How do you grip a surface crowded with arginines and lysines, whose long, flexible side chains are perfectly comfortable in water? A binder has to repay each charge it buries with a new partner, while also fitting the histidine, methionine and alanines in between. That is the problem posed by this site on a DUF2188 domain-containing protein from Actinomycetes, and our candidate is an antibody Fv.

Here is the target: MEGDVETLYENQLWKNRVEGHQRAANTAKSRAEAVKTGRHMAKARRSVHTVRAEDGTVASRDDYRTSRRGVPLPLE

And here is the starting design: VH: EVQLQQSGPELVKPGASVKISCKASGYTFTTHEINWMKQSPEKSLEWIGEIDPKDGKTTDNQKFKAKATLTVDKSSSTAYMQLKSLTSEDSAVYYCARLLDGYWGQGTSVTVSS VL: DIVLTQSPASLAVSLGQRATISCRASESLLKAGVNFLQWYQQKPGQPPKVLIYAASKLESGVPARFSGSGSGTDFSLNIHPVEEDDIAMYFCQQDVSEPDTFGGGTKLEIK

Modelled complex:
């Protein structure tokens, strides 16, 4: 969905990308930092946060559209 | 619903070790990091570190690196923190949490007395 | 490490009045357009409870009389009107940079 946040690993960097925007919003060297940043972005935007593993598979999905503490969504 | 259940209070002697458990329920254990915090009467909350339950990788506050060891057991959905070489300065309430989403354990009191 | 300095250390406020608690960071907490600053309430014998995240966003189930403001290095928690249920310790916390750090706390009392 537009506005959703995705945390992913690309070109040896962890990145946060907003759906509907093409450039990455930010980067980090560690997964932990990127996930933290991405989750705060999704909470502030009231959107879904998807975290991908290094291999591209979905590791977690949390829905902040209706609950600020998040609702876990199916991984796919 | 999401719950983090910690082990009970510990009364121990100086020089001993203690292992605090944090059992997670209400979600898939491997999807979110577990954070550990210390709260002593003389100090505010201090972040000890976090552990990714999927692979056991930790990010540690350097202040606690020699004191605390974080582990997980995926089969029991339980995170652990071991504190070693205890002194009276380690007497505190210790919390586990999914910090970013505000799910905290109830706390484990550790009292080190001679 | 980012130091969070809270003021005042204690505050006594009449019921129905306004309480304002300050948190100042030694470095900017702004990253990716978001301030990585939370406000917590802690009552005796309980774990901390998040009130405000991202400096100004109200957590689910938290009364609207709590509000947060500020950006960068200077932040405030505002409680208006103060009620008896608000007697607690209040902490700010940052997670923009590891290690995560907390403010020294502010004790709110009713006078």
């Amino acid at each position: 969905m537009e506005g959703d946040v995705e945390t992913l690993y690309e070109n040896q960097l962890w990145k946060n990308r907003v759906e509907g925007h093409q450039r990455a919003a930010n980067t980090a060297k560690s997964r932990a930092e990127a996930v933290k940043t991405g989750r705060h972005m999704a909470k502030a935007r009231r959107s879904v946060h998807t975290v991908r593993a290094e291999d591209g598979t979905v590791a977690s999905r949390d829905d902040y559209r209706t609950s600020r503490r998040g609702v876990p969504l199916p991984l796919e | 619903e999401v719950q983090l259940q910690q082990s009970g209070p510990e009364l121990v002697k100086p020089g001993a070790s203690v292992k605090i458990s944090c059992k997670a329920s209400g979600y898939t254990f491997t999807t979110h990091e577990i954070n550990w915090m210390k709260q002593s009467p003389e100090k505010s909350l201090e972040w000890i570190g976090e552990i990714d339950p999927k692979d056991g990788k930790t990010t540690d506050n350097q202040k606690f690196k020699a004191k605390a060891t974080l582990t997980v057991d995926k089969s029991s959905s339980t995170a652990y923190m071991q504190l070693k070489s205890l002194t009276s300065e380690d007497s505190a309430v210790y919390y586990c949490a999914r910090l970013l989403d505000g799910y905290w354990g109830q706390g484990t009191s550790v009292t080190v007395s001679s | 490490d980012i130091v969070l300095t809270q003021s005042p250390a204690s505050l006594a406020v009449s019921l129905g009045q306004r309480a304002t608690i300050s948190c100042r960071a030694s470095e900017s907490l702004l990253k990716a357009g978001v301030n990585f600053l939370q406000w917590y309430q802690q009552k005796p014998g309980q774990p901390p409870k998040v009130l405000i995240y991202a400096a100004s966003k109200l957590e689910s189930g938290v009364p609207a009389r709590f509000s947060g403001s500020g950006s960068g290095t200077d932040f405030s928690l505002n409680i208006h009107p103060v009620e008896e249920d608000d007697i607690a310790m209040y902490f700010c916390q940052q997670d923009v940079s590891e290690p995560d750090t907390f403010g020294g706390g502010t004790k709110l009392e009713i006078k």

Every structure and binding outcome you will meet is computed by a predictive model, not measured. Antibody residues carry H: for the heavy chain or L: for the light, target residues have no prefix, and numbering runs sequentially along each chain.

At the outset, the Fv lies across the target helix running from about Arg31 to Ala44, and reaches a strand around Ser60 and a loop bearing Arg68 and Arg69. Each round makes substitutions in the best design so far, which we call the baseline, and is judged against it.

Round one pairs H:Gly102Asp with L:Asp95Gly, and the result is a predicted loss. In the baseline, H:Gly102 in CDR-H3 hydrogen bonds to Arg69 through its backbone, while L:Asp95 in CDR-L3 rests against Lys36 and His40 and hydrogen bonds to the histidine. Glycine has no side chain for that job, but the model cannot place this variant reliably, and either substitution could be responsible. We keep the starting design.

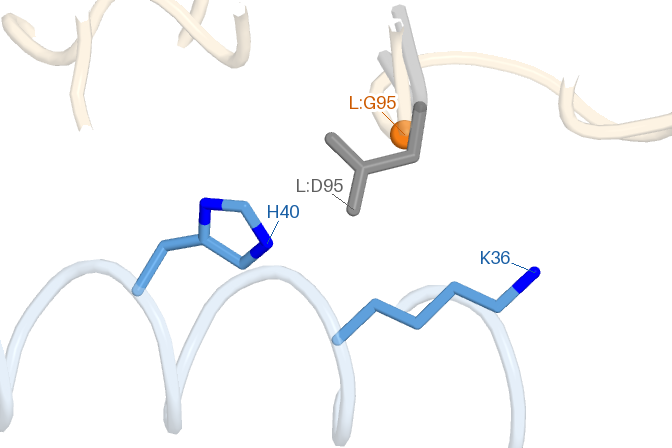
L:Asp95Gly beside Lys36 and His40, with the old side chain in gray, the new residue in orange and the target's residues in blue. In every panel, a dashed line is a polar contact in that particular model; some don't hold up in repeat predictions, and the text doesn't count them.

Round two, H:Gly102Glu with L:Ser60Pro, is expected to reduce affinity sharply. L:Ser60, in CDR-L2, only grazes Ser67 and Arg68. You might expect a glutamate near Arg69 to find a salt bridge, yet no dependable binding arrangement emerges. Both substitutions restrict the backbone, which may matter more than the charge.

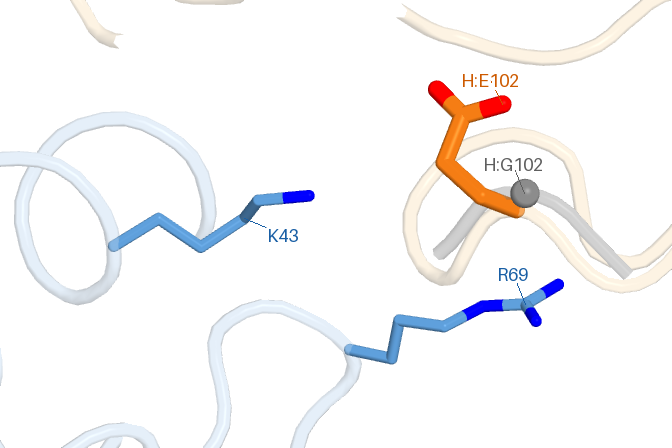
H:Gly102Glu near Lys43 and Arg69, with the variant laid onto the baseline's pose.

Round three brings H:Lys54Tyr and L:Ser56Thr, which together are expected to enhance affinity. The lysine, in CDR-H2, hardly reaches Ala59, whereas the tyrosine settles against both Ala53 and Ala59. A broad ring suits two exposed methyl groups, and it also removes a positive charge facing a basic target. Position L:56 makes no lasting contact before or after, so the tyrosine is the likelier contributor, though it is not tested alone. Both enter the baseline.

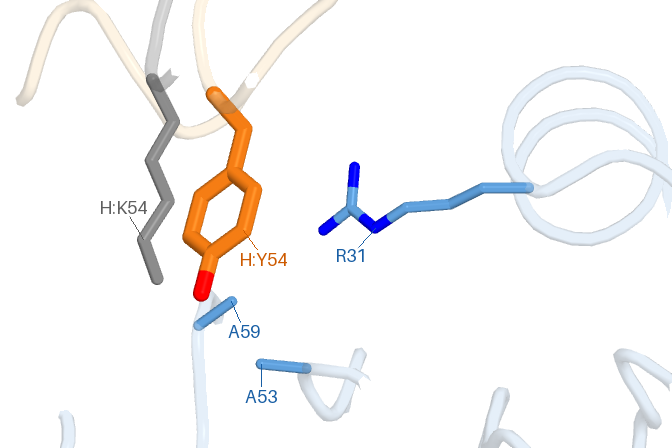
H:Lys54Tyr with Arg31, Ala53 and Ala59.

In round four, H:His32Gln and H:Gly102Arg leave the design far less likely to bind, by the model. The CDR-H1 histidine touches and hydrogen bonds to Asp62, and the glycine holds Arg69. An arginine there would bring bulk and like charge toward Arg69, a plausible conflict, although the new contacts are too uncertain to read.

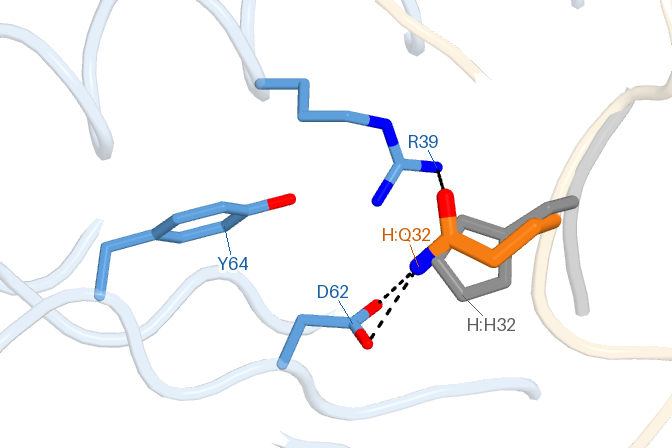
H:His32Gln among Arg39, Asp62 and Tyr64.

Round five combines H:Gly102Leu and H:Tyr103Phe, for a predicted loss. Both original residues engage Arg69, one by a backbone hydrogen bond and the other by packing. Phenylalanine keeps the ring and gives up only a hydroxyl, so suspicion leans toward the leucine. With no trustworthy geometry for the variant, that remains an inference.

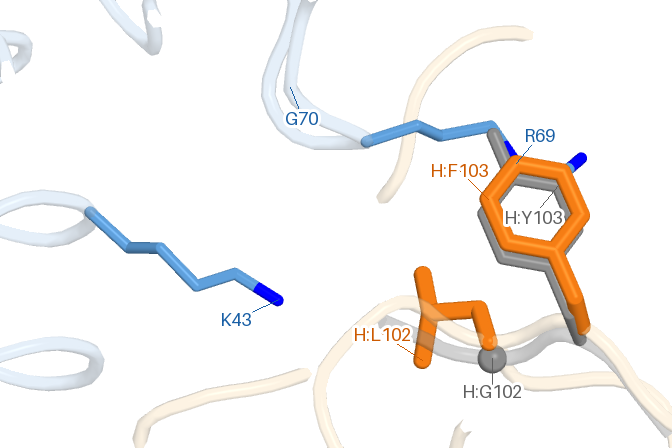
H:Gly102Leu and H:Tyr103Phe near Lys43, Arg69 and Gly70.

For round six we have L:Phe36Gln and L:Glu59Asp, and a large predicted loss. In the baseline, the CDR-L1 phenylalanine covers Thr37 and His40, while the CDR-L2 glutamate forms a salt bridge with Arg69 and a backbone hydrogen bond with Arg68. Glutamine trades a flat nonpolar face for a flexible amide, and aspartate shortens the acid's reach. Either could hurt, and the model settles on no clear complex.

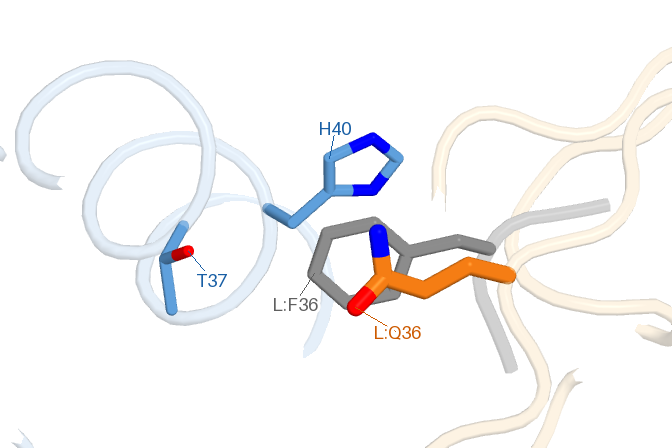
L:Phe36Gln beside Thr37 and His40, superimposed on the baseline's pose.

Round seven tries L:Val34Ile with L:Phe36Tyr, and affinity is expected to fall steeply. The valine currently leans on Ala44, with the phenylalanine against Thr37 and His40. We add just one carbon and one hydroxyl, yet the antibody's placement becomes uncertain. Perhaps this loop fits the helix too closely to accept extra bulk or a buried polar group.

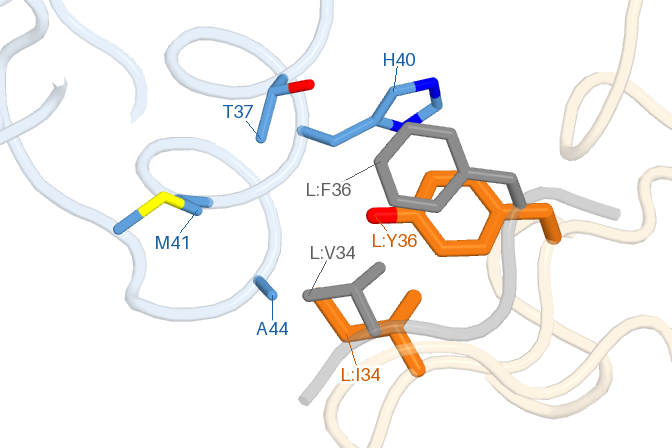
L:Val34Ile and L:Phe36Tyr with Thr37, His40, Met41 and Ala44.

Round eight, H:Glu33Thr with H:Tyr103Glu, leaves predicted affinity essentially unchanged. H:Glu33 has no stable partner in this baseline, and threonine merely brushes Ala32. At H:103, packing against Arg69 gives way to a salt bridge with it. Elsewhere, L:Asp95 gains a backbone hydrogen bond to Lys36, but H:His32 loses its bond to Asp62 and H:Tyr54 leaves Ala59. The exchanges seem to cancel, and the baseline stays.

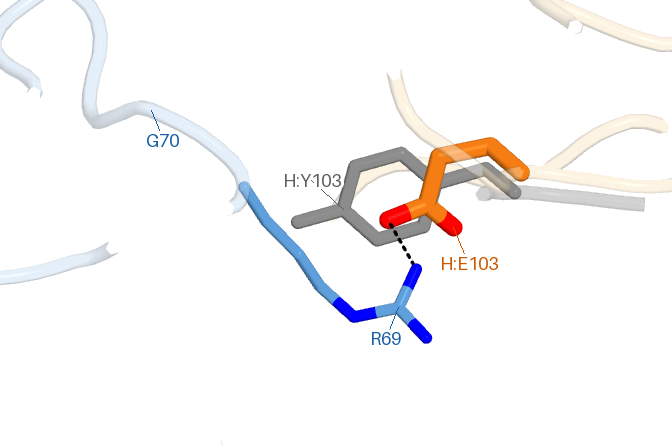
H:Tyr103Glu beside Arg69 and Gly70.

With L:Phe36Leu and L:Asp95Trp, round nine yields a design much less likely to bind, by the model. Both original residues meet His40, so this disturbs two partners of one histidine. Leucine lacks the aromatic face, and tryptophan puts a large ring system where a small acid hydrogen bonds. The prediction is too unsettled to show where either goes.

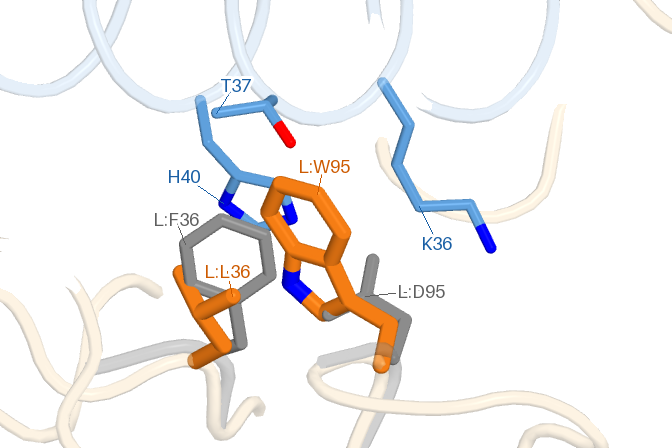
L:Phe36Leu and L:Asp95Trp near Lys36, Thr37 and His40, overlaid on the baseline's pose.

Round ten makes one substitution, H:Gly102Tyr, and the predicted loss is large. The baseline's backbone bond to Arg69 gives way to a complex the model cannot resolve, and this time the cause is isolated. Acidic, basic, aliphatic and aromatic replacements have now all appeared in losing designs. The simplest reading is that this position has no room for a side chain, or needs a backbone shape that glycine adopts most easily.

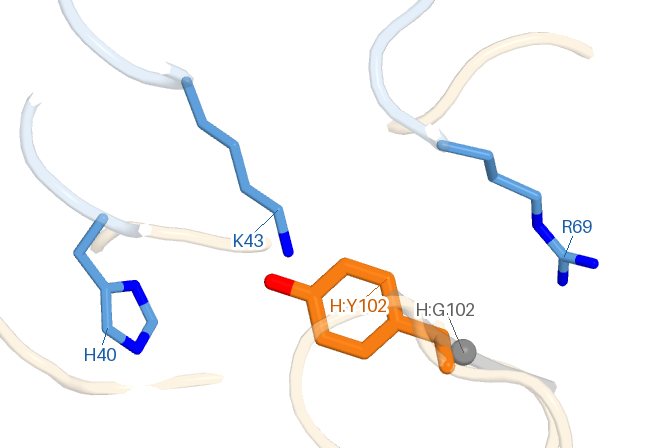
H:Gly102Tyr with His40, Lys43 and Arg69.

In round eleven, L:Tyr53Leu is about as likely to bind as the baseline, by the model. This framework tyrosine lies against Lys43 and Arg68, and leucine retains only the Arg68 contact. Apparently the ring and its contact with Lys43 are dispensable, but with nothing gained, the tyrosine stays.

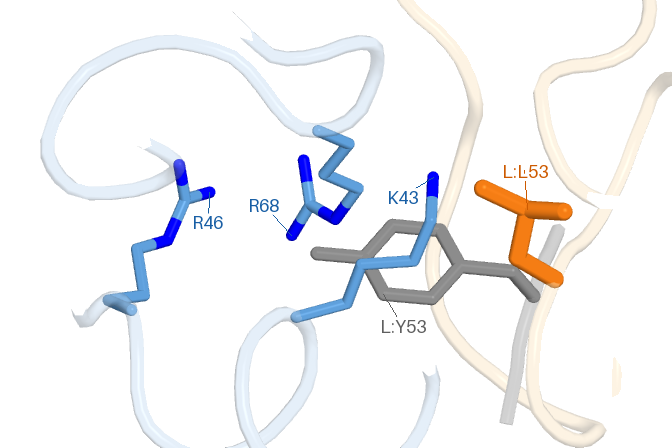
L:Tyr53Leu among Lys43, Arg46 and Arg68.

Round twelve introduces L:Ala55Gly, a predicted gain. Neither residue at this CDR-L2 position keeps any contact with the target, so the contacts do not explain the result. Removing a methyl group may let the loop or its neighbours settle differently. The glycine is carried forward.

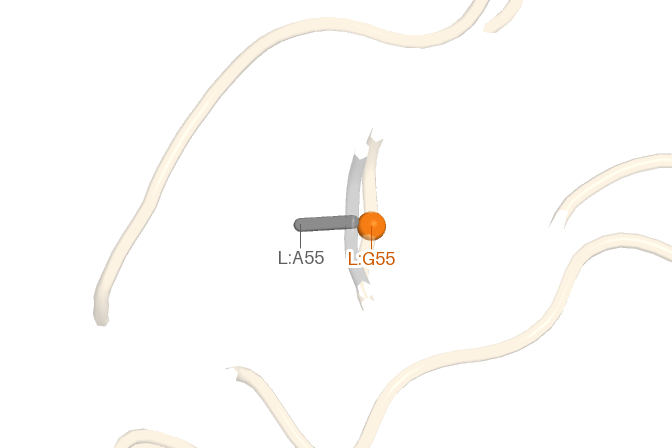
L:Ala55Gly, with no target residue near enough to draw.

Round thirteen pairs H:Phe29Ile with H:Asp55Asn and is expected to enhance affinity. Position H:29, in CDR-H1, has no steady hold on the target either way. In CDR-H2, the aspartate has no regular partner, and the asparagine just skims Arg31. Farther off, L:Val34 now packs against His40, and L:Asp95 adds a backbone hydrogen bond to Lys36. That suggests a subtle reseating of the Fv, which we cannot assign to either substitution. Both join the baseline.

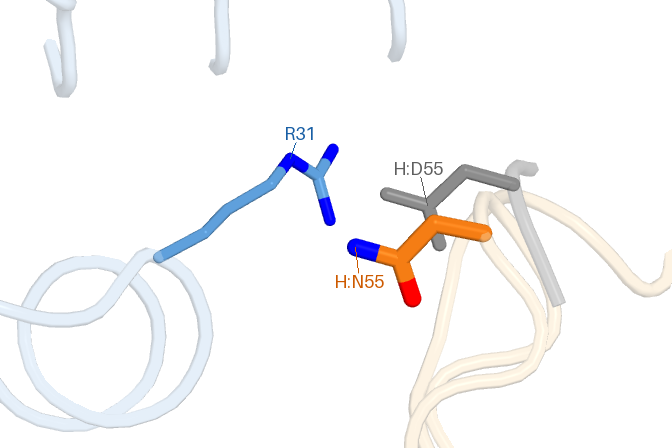
H:Asp55Asn beside Arg31.

Round fourteen, H:Asp101Tyr with H:Tyr103His, is expected to reduce affinity greatly. The CDR-H3 aspartate forms a salt bridge with Lys43, touches and hydrogen bonds to Tyr64, and holds Arg69 through its backbone. Tyrosine turns instead to Arg39 and Asp62, packing and hydrogen bonding there. Meanwhile, histidine at H:103 lets go of Arg69, and H:Tyr54 loses contact with Arg31, though H:His32 gains packing on Asp62. The new contacts appear to be poor compensation for the charge pair and the grip on the target's loop.

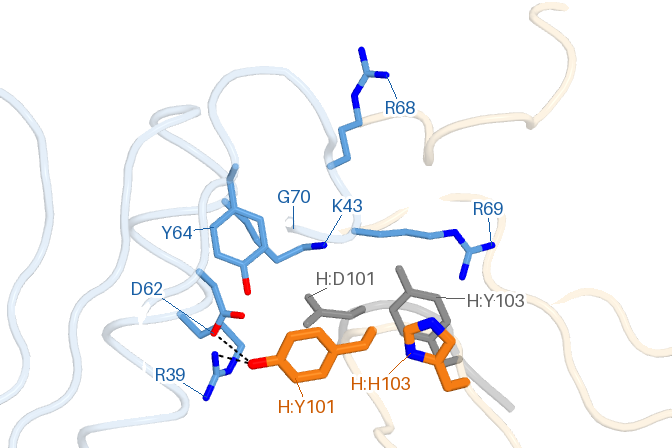
H:Asp101Tyr and H:Tyr103His with Arg39, Lys43, Asp62, Tyr64 and Arg69.

H:Tyr103Met and L:Asp95Ala make up round fifteen, and bring a heavy predicted loss. Methionine replaces the ring lying on Arg69, and alanine removes the carboxylate beside Lys36 and His40. No convincing pose results. Since H:103 accepts glutamate in round eight, the missing aspartate is the stronger suspect, but this pair cannot prove it.

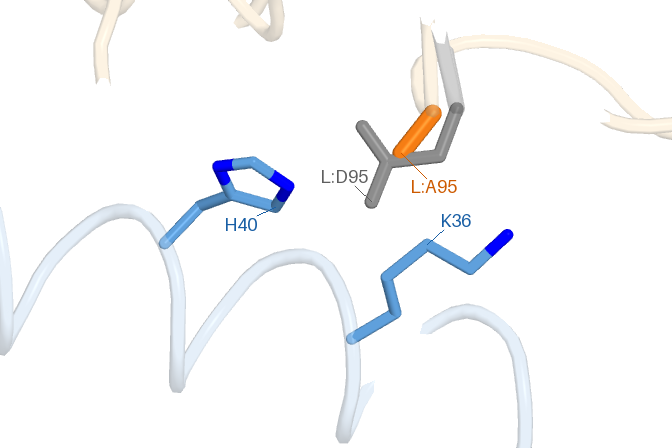
L:Asp95Ala near Lys36 and His40, placed on the baseline's pose.

Round sixteen tests L:Asp95Pro alone, and the model finds it far less likely to bind. Aspartate packs against and hydrogen bonds to both Lys36 and His40, whereas proline scarcely meets them. Proline lacks both the carboxylate and a backbone NH, and it constrains the loop. The effects spread: H:Leu100 leaves Lys43, L:Val34 leaves His40, and L:Glu59 stops packing on Arg69. Lys36 picks up H:Leu100 and a salt bridge with H:Glu50, evidently without making up the difference.

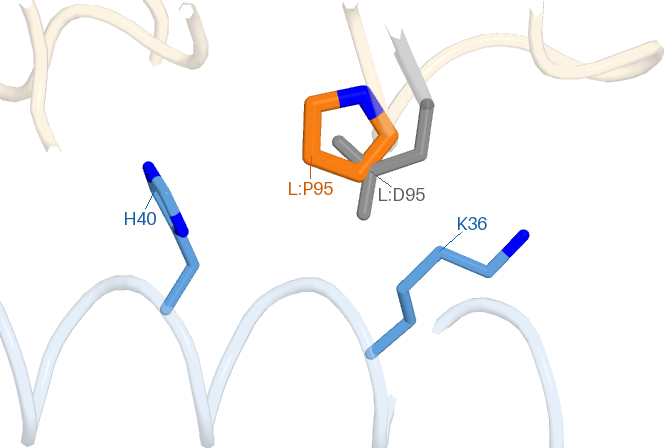
L:Asp95Pro beside Lys36 and His40.

In round seventeen, L:Phe36Val is expected to reduce affinity. Phenylalanine spans Thr37 and His40, and the smaller valine reaches only the histidine. L:Val34 also loses His40, and L:Asp95 loses its backbone bond to Lys36. Notice that Lys36 gains salt bridges with H:Glu50 and L:Asp95. Here, added charge pairs seem to be worth less than a well-fitted ring.

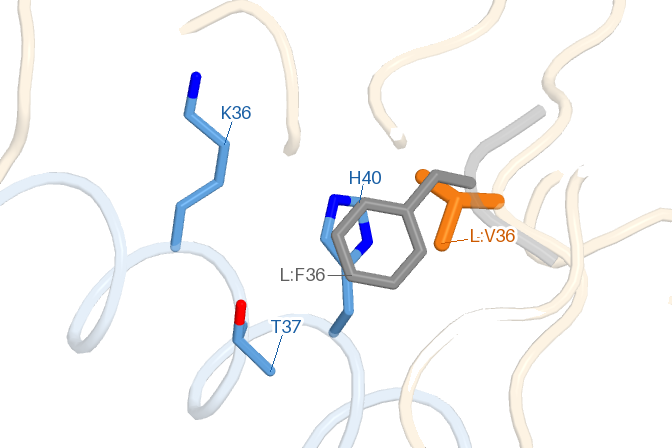
L:Phe36Val with Lys36, Thr37 and His40.

Round eighteen combines H:Tyr54Trp and L:Asp95Leu, with a large predicted loss. The tyrosine sits against Arg31, Ala53 and Ala59, and we cannot tell whether tryptophan would fit, because the variant has no well-defined placement. Leucine is close to aspartate in shape, but its side chain cannot hydrogen bond, which fits the idea that L:95 needs polar chemistry.

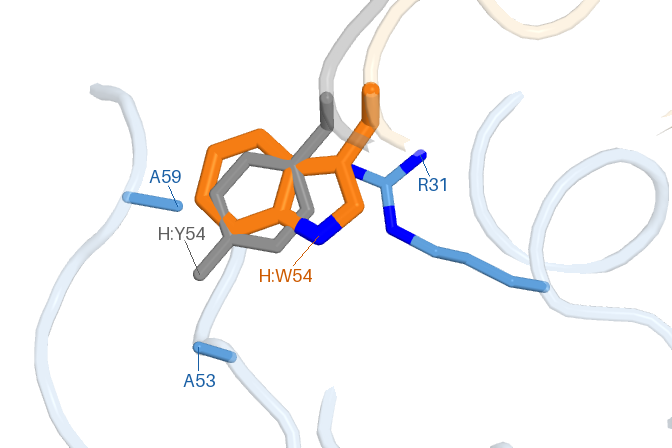
H:Tyr54Trp among Arg31, Ala53 and Ala59.

The best design overall is therefore the baseline from round thirteen, carrying H:Phe29Ile, H:Lys54Tyr, H:Asp55Asn, L:Ala55Gly and L:Ser56Thr. By the model, it is far more likely to bind than the starting design, although confidence in its interface is only moderate.

Here is its sequence: VH: EVQLQQSGPELVKPGASVKISCKASGYTITTHEINWMKQSPEKSLEWIGEIDPYNGKTTDNQKFKAKATLTVDKSSSTAYMQLKSLTSEDSAVYYCARLLDGYWGQGTSVTVSS VL: DIVLTQSPASLAVSLGQRATISCRASESLLKAGVNFLQWYQQKPGQPPKVLIYAGTKLESGVPARFSGSGSGTDFSLNIHPVEEDDIAMYFCQQDVSEPDTFGGGTKLEIK

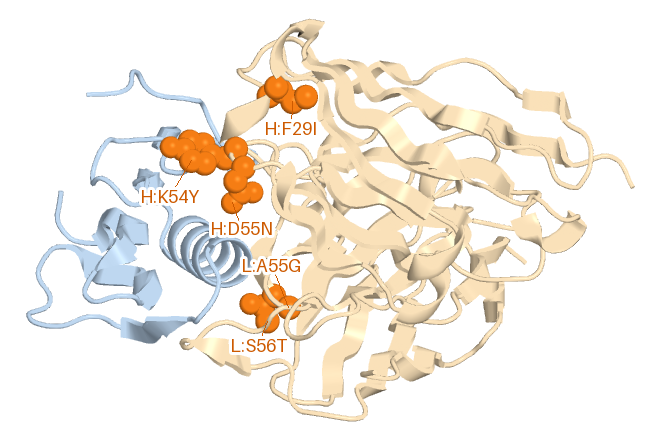
The whole final complex, with the target in pale blue, the binder in pale orange and the side chains that differ from the start as orange spheres.

So what does this target want from a binder? Along the helix, the predictions favor phenylalanine at L:36 over Thr37 and His40, and a small, hydrogen-bonding acid at L:95 against Lys36 and His40. In CDR-H3, they favor aspartate at H:101 for Lys43 and Tyr64, and glycine at H:102, with the backbone of both holding Arg69. Around this core, the modelled complex has H:Leu100 lying along the helix and acids answering the target's bases: H:Asp52 for Arg31, H:Glu33 for Arg39 and L:Asp100 for Lys36.

There is some latitude at L:53, where leucine serves, and apparently at H:103, where either a ring or an acid can engage Arg69. The predicted gains come at the edges, in designs with tyrosine at H:54 over the two alanines, glycine at L:55, and isoleucine at H:29 together with asparagine at H:55. On these predictions, avoid putting a side chain on H:102, giving up the aspartate at L:95 or probably at H:101, or altering the ring at L:36, and do not count on an extra salt bridge to repay a disturbed fit.